The binder covers a surface of its target, a DUF5615 family PIN-like protein from the Terrabacteria group, made up of two helical patches and the strand and tail at the end of the chain. Exposed hydrophobic side chains lie there among several acidic ones. The binder is a 71-residue miniprotein with a helix and a small sheet. All structures and binding effects described here are computed, and none is measured.

Target sequence: MLRLLSDENFNGDIVRGLFLRQPDLDLVRVQDVGLRKVDDQAILDWAANNERILLTHDRATMPDFAYERLARGEQMAGLFVVNDRMPVRQVIDELLLLIDCSEQPEWKGVVLYLPL

Starting binder sequence: NKEKRKQRVELMKKNAVRDPVQFGDVTIIYFPLEDEYLVLIKLKSGTIKKMYMDREELEDFLKLVKEGLEQ

At the start, the binder's helix lies against target L97, L98 and C101, and its R5, R8 and K13 form salt bridges with target D100, E94 and E106, respectively. The following loop meets the target's strand at V111 and L112, while the binder's sheet covers the helix carrying target D64, Y67 and A71. Each design makes one change to the current lead, initially this starting binder.

## Design 1: L38F

Think of L38F as a large downgrade to predicted binding. Binder L38, in the third strand, rests against target Y67. With phenylalanine there, the complex has no reliable modelled arrangement. Two aromatic rings can pair well, but several binder side chains already surround this tyrosine, so there may be too little room for a larger, stiffer one.

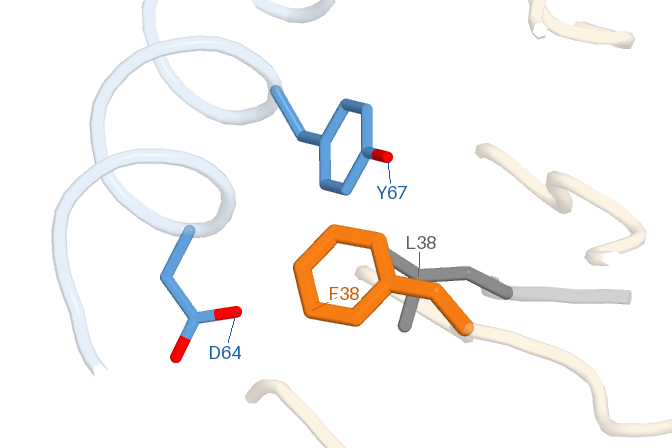
L38F beside target D64 and Y67, with the old side chain in gray, the new one in orange and target residues in blue. These views use one predicted model apiece and draw its polar contacts as dashes; only those that persist from model to model count as bonds in the text.

## Design 2: L11P

Put simply, L11P is predicted to make this binder stick much less tightly. Binder L11 sits in the helix and touches L116, the target's last residue. The variant finds no convincing placement. Proline lacks the backbone NH needed for helical hydrogen bonding, so it probably disturbs the helix as well as removing the leucine contact.

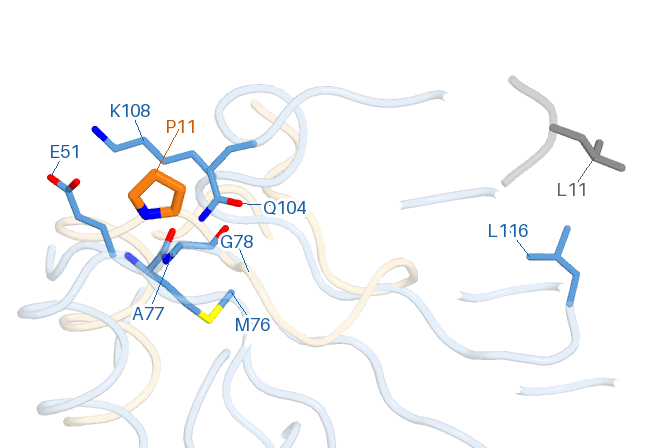
L11P, laid onto the earlier design's pose, with target residues including Q104, K108 and L116.

## Design 3: L40V

Swapping in L40V is expected to leave a weaker binder. From the third strand, binder L40 reaches both Y67 and A71 of the target. With valine, the docking becomes uncertain. Valine suits strands, but it is a carbon shorter and may fail to span the gap.

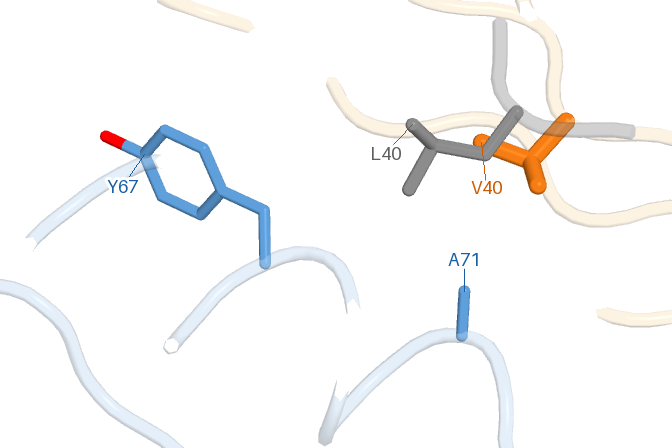
L40V near target Y67 and A71.

## Design 4: I29A

With I29A, the binder is predicted to underperform the current lead. Binder I29, in the second strand, is another partner of target Y67, and the alanine variant cannot be placed with confidence. Trimming the side chain to a methyl group likely leaves a hollow beside the ring.

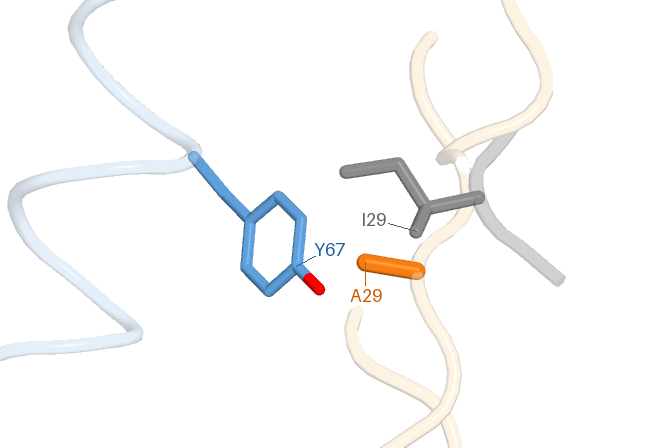
I29A next to target Y67.

## Design 5: R18K

Predicted affinity after R18K is essentially unaltered. Binder R18, in the loop after the helix, only grazes target E106, G109 and V110. Lysine keeps the positive charge and settles against V110, while binder I48 picks up a contact with target R72. These additions bring no clear benefit, and the current lead stays.

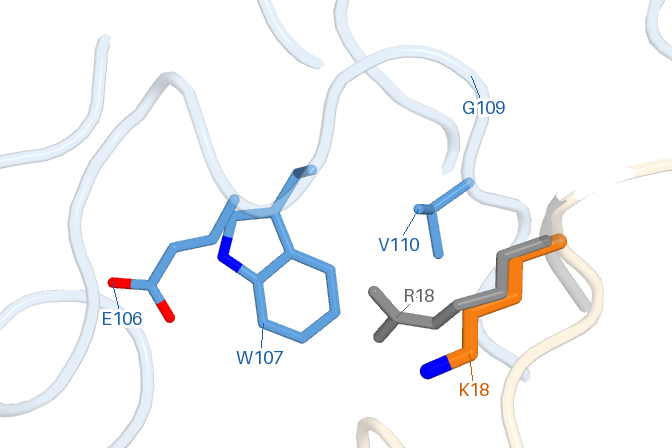
R18K with target E106, W107, G109 and V110.

## Design 6: I48Q

Think of I48Q as a step down in modelled binding. Binder I48, in the fourth strand, leans on target E68, and glutamine leaves the binding geometry unresolved. Even a charged residue has a nonpolar stem, which isoleucine may cover better than a flexible, polar side chain does.

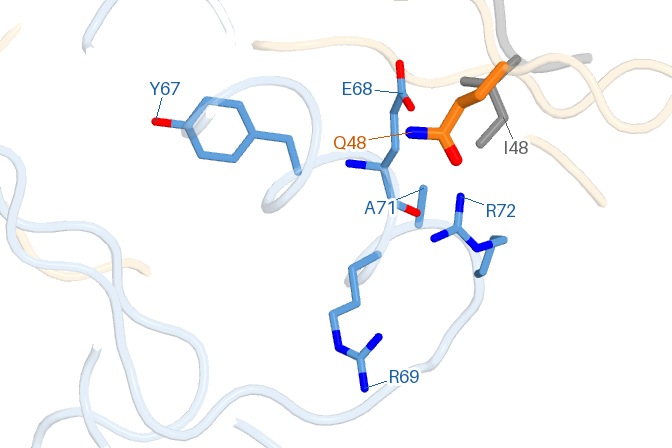
I48Q, laid onto the earlier design's pose, with target Y67, E68, R69, A71 and R72.

## Design 7: V17F

In short, V17F loosens the binder's predicted grip. The loop residue V17 has two jobs: its side chain touches target Y67, and its backbone hydrogen-bonds to that of target V111. No dependable pose emerges with phenylalanine. A backbone bond needs a close approach, which the bulky ring may prevent.

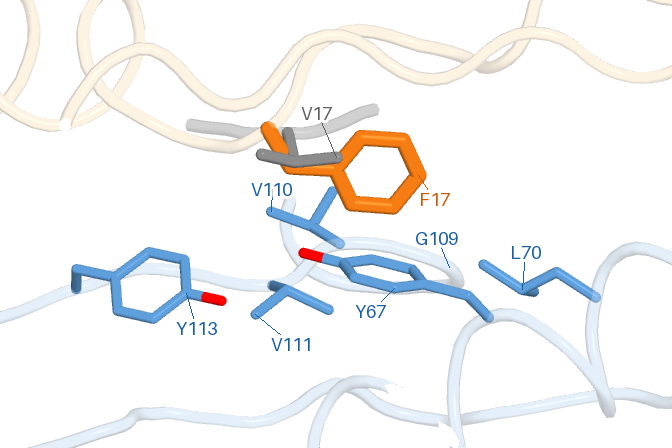
V17F among target residues including Y67, V110, V111 and Y113.

## Design 8: A16W

Swapping in A16W gives a weaker binder in the prediction. Binder A16 lies in the same loop, with its methyl group against target L112. The tryptophan variant has no well-defined position on the target. The loop runs close to the target's strand here, and the large double ring probably does not fit.

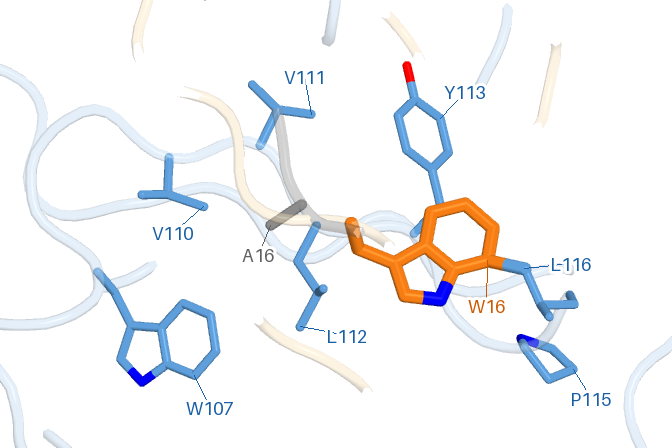
A16W with target residues including W107, V110, V111 and L112.

## Design 9: A16E

Carrying A16E, the binder is expected to fall far behind the current lead. A charge replaces the methyl group that meets target L112, and the modelled complex becomes unreliable. Besides needing more space, glutamate would likely have to shed water against a hydrophobic surface that offers nothing to compensate.

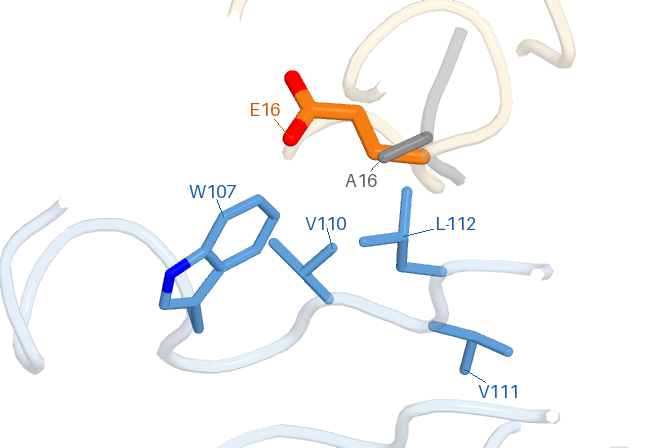
A16E near target W107, V110, V111 and L112.

## Design 10: T27L

Computed affinity with T27L is compromised. Binder T27, in the second strand, contacts target A71, whereas the leucine variant yields no trustworthy docking. Threonine is compact and, being branched next to the backbone, favors strands. Leucine's extra hydrophobic surface may be of no use if it holds the sheet away from the target's helix.

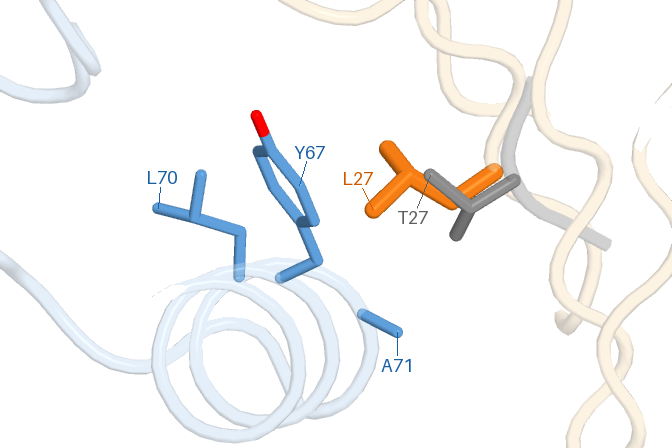
T27L beside target Y67, L70 and A71.

## Design 11: L38N

Think of L38N as roughly neutral for predicted binding. Where leucine presses on target Y67, asparagine makes only a glancing contact. Taken with L38F, this suggests that binder position 38 is more sensitive to added bulk than to lost packing. The change is not kept.

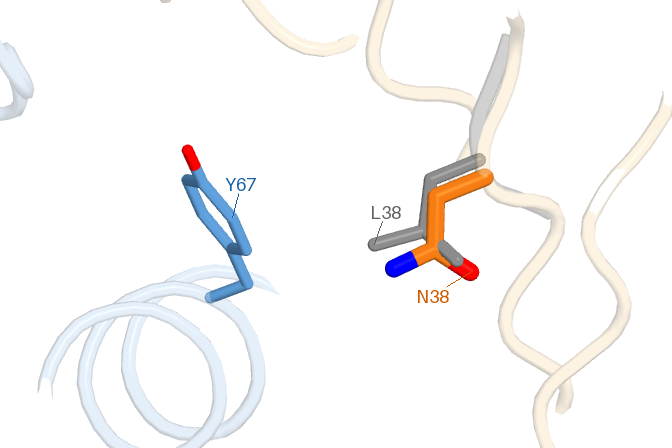
L38N next to target Y67.

## Design 12: A16D

Put simply, A16D should make the binder stick far less tightly, according to the prediction. Alanine's fit against target L112 gives way to an uncertain pose. Aspartate is shorter than glutamate yet fares similarly, consistent with a site that is ill suited to both added size and negative charge.

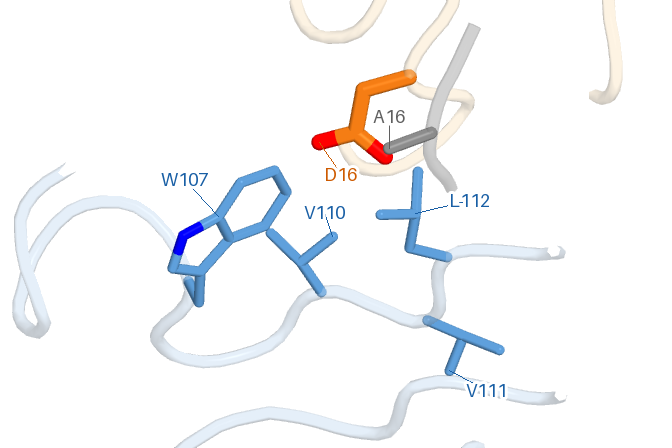
A16D with target W107, V110, V111 and L112.

## Design 13: L33R

Swapping in L33R is predicted to produce a stronger binder. Binder L33, in a loop of the sheet, touches target L116. Arginine keeps that contact and adds a hydrogen bond to the backbone of target P115, so its long stem and polar tip both appear useful. New contacts also form between binder R8 and target L116, binder M12 and target L112, and binder I48 and target R72, so the gain may be spread across the interface. This design becomes the current lead.

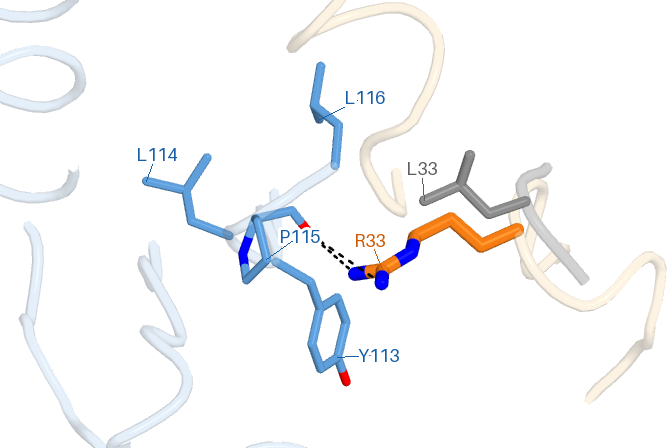
L33R alongside target Y113, L114, P115 and L116.

## Design 14: F31Y

With F31Y added, the binder's modelled binding falls well short of the current lead's. Binder F31, in the second strand, sits against target Y67. Tyrosine adds only a hydroxyl group, yet no credible arrangement results. That group may be crowded, or buried without a hydrogen-bonding partner.

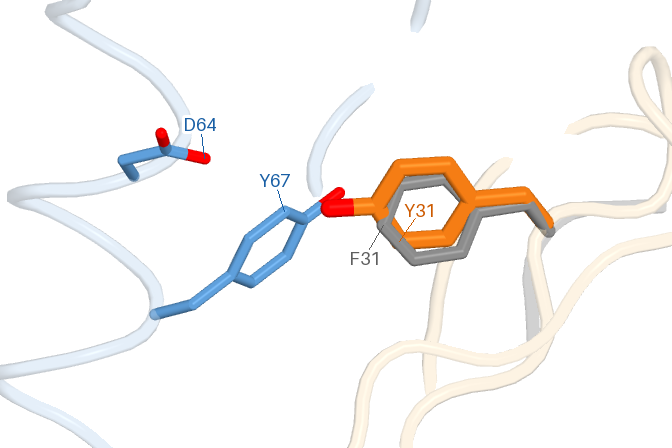
F31Y near target D64 and Y67.

## Design 15: F31L

Predicted affinity with F31L is improved. Leucine touches target Y67 just as phenylalanine does, so the contacts alone do not explain the gain. Together with F31Y, the result suggests that this position prefers a smaller, fully nonpolar side chain. The current lead now carries L33R and F31L.

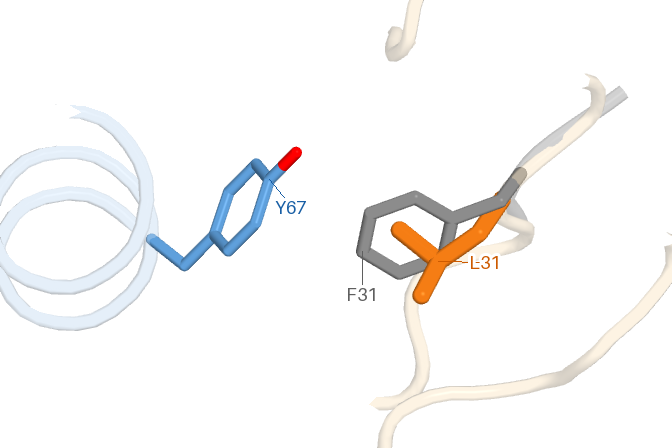
F31L beside target Y67.

## Design 16: I29F

Think of I29F as an upgrade to computed binding. Isoleucine contacts only target Y67, while phenylalanine reaches L70 too. As with I29A, the outcome suggests that this position has space that pays to fill. Binder L31 loses its contact with Y67, hinting that these strand neighbors share the available room. I29F joins L33R and F31L in the current lead.

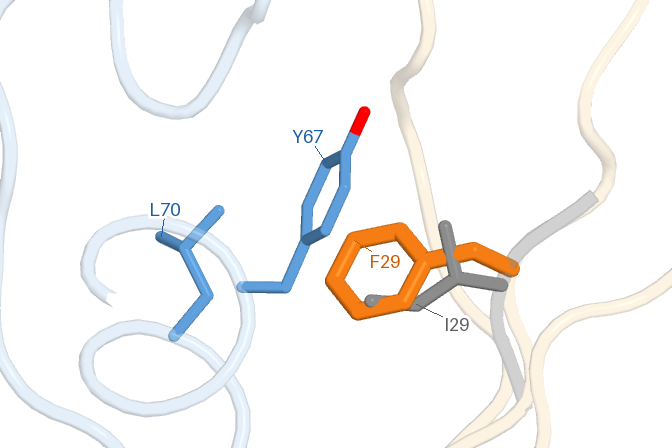
I29F with target Y67 and L70.

## Design 17: Q22K

In plain terms, Q22K leaves the binder's predicted hold about as it was. Binder Q22, in the first strand, hydrogen-bonds to the backbone of target L70, and lysine does the same. Both are long side chains that can donate to a carbonyl, which may make them interchangeable here. The current lead keeps glutamine.

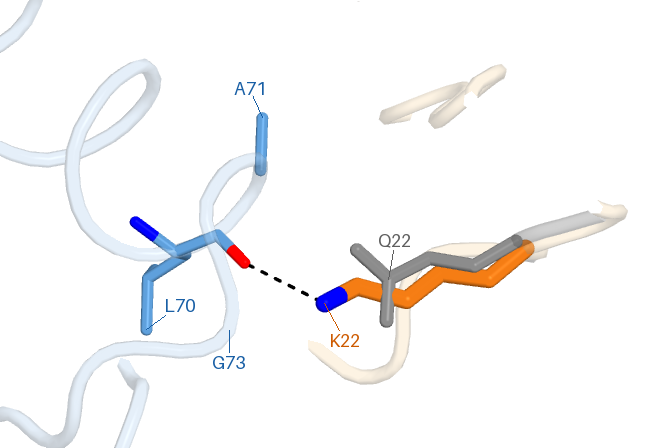
Q22K near target L70, A71 and G73.

## Design 18: A16L

Swapping in A16L is expected to leave a much weaker binder. Leucine keeps alanine's contact with target L112 and adds V110, and binder L31 again touches target Y67. The extra contacts do not account for the loss. One possibility is that making room for leucine strains the loop's fit against the target's strand.

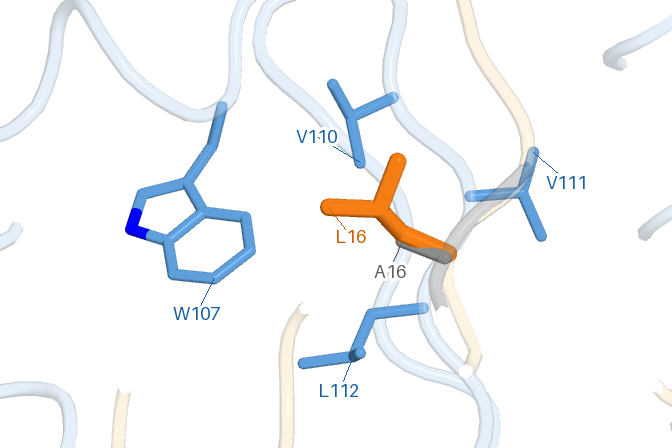
A16L among target W107, V110, V111 and L112.

## Design 19: A16V

With A16V, the binder trails the current lead in predicted binding. Valine also extends the contact from target L112 to V110, and a close approach between two negative charges, binder E10 and target E106, disappears. Both look helpful, so the contacts leave the result unexplained. Every replacement for A16 is larger and fares worse, which points to limited space, although the penalty does not simply track size.

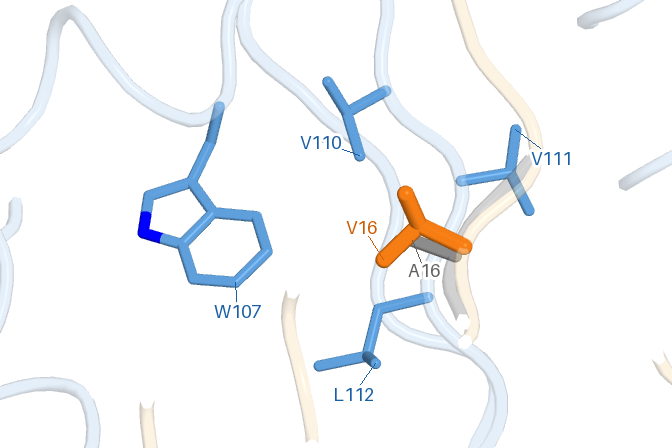
A16V with target W107, V110, V111 and L112.

## What this target wants

The best design overall is design 16, combining I29F, F31L and L33R. It is predicted to bind far better than the starting binder, with a confidently modelled interface.

Final binder sequence: NKEKRKQRVELMKKNAVRDPVQFGDVTIFYLPREDEYLVLIKLKSGTIKKMYMDREELEDFLKLVKEGLEQ

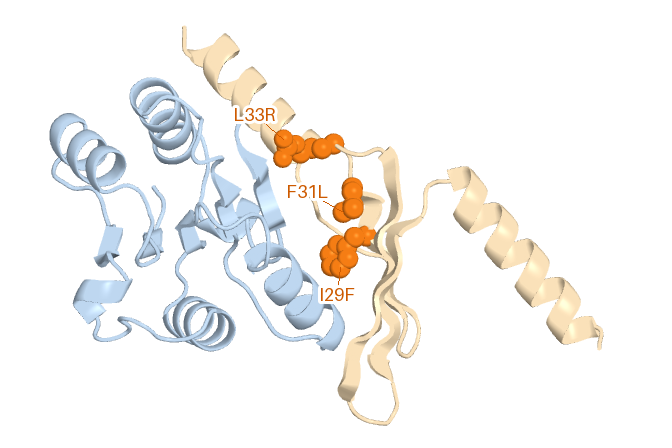
The final complex, with the target in pale blue, the binder in pale orange and the side chains changed from the start as orange spheres.

The predictions favor a closely fitted hydrophobic cover for target Y67, L70 and A71. On the binder, that means phenylalanine at 29, leucine at 31 and 40, and compact residues at 17 and 27, with isoleucine at 48 against target E68 and R72. Position 38 accepts leucine or asparagine. Binder A16 is best left small, beside the backbone hydrogen bond from V17 to target V111.

At binder position 33, arginine is favored over leucine. In the final model it lies against target Y113, so its earlier bond to P115 may not be the lasting reason. Positions 18 and 22 both tolerate lysine.

The binder's helix supplies hydrophobic contacts through V9, L11 and M12. Binder R5, R8, K13 and K50 pair with the target's acidic residues, and Y52 hydrogen-bonds to target D64, though no design tests these polar contacts individually.

The predictions argue against proline at binder position 11, added bulk or negative charge at 16, larger side chains at 17, 27 and 38, a polar group at 31 or 48, and shortened side chains at 29 and 40. They favor matching each side chain to its space over simply adding contacts.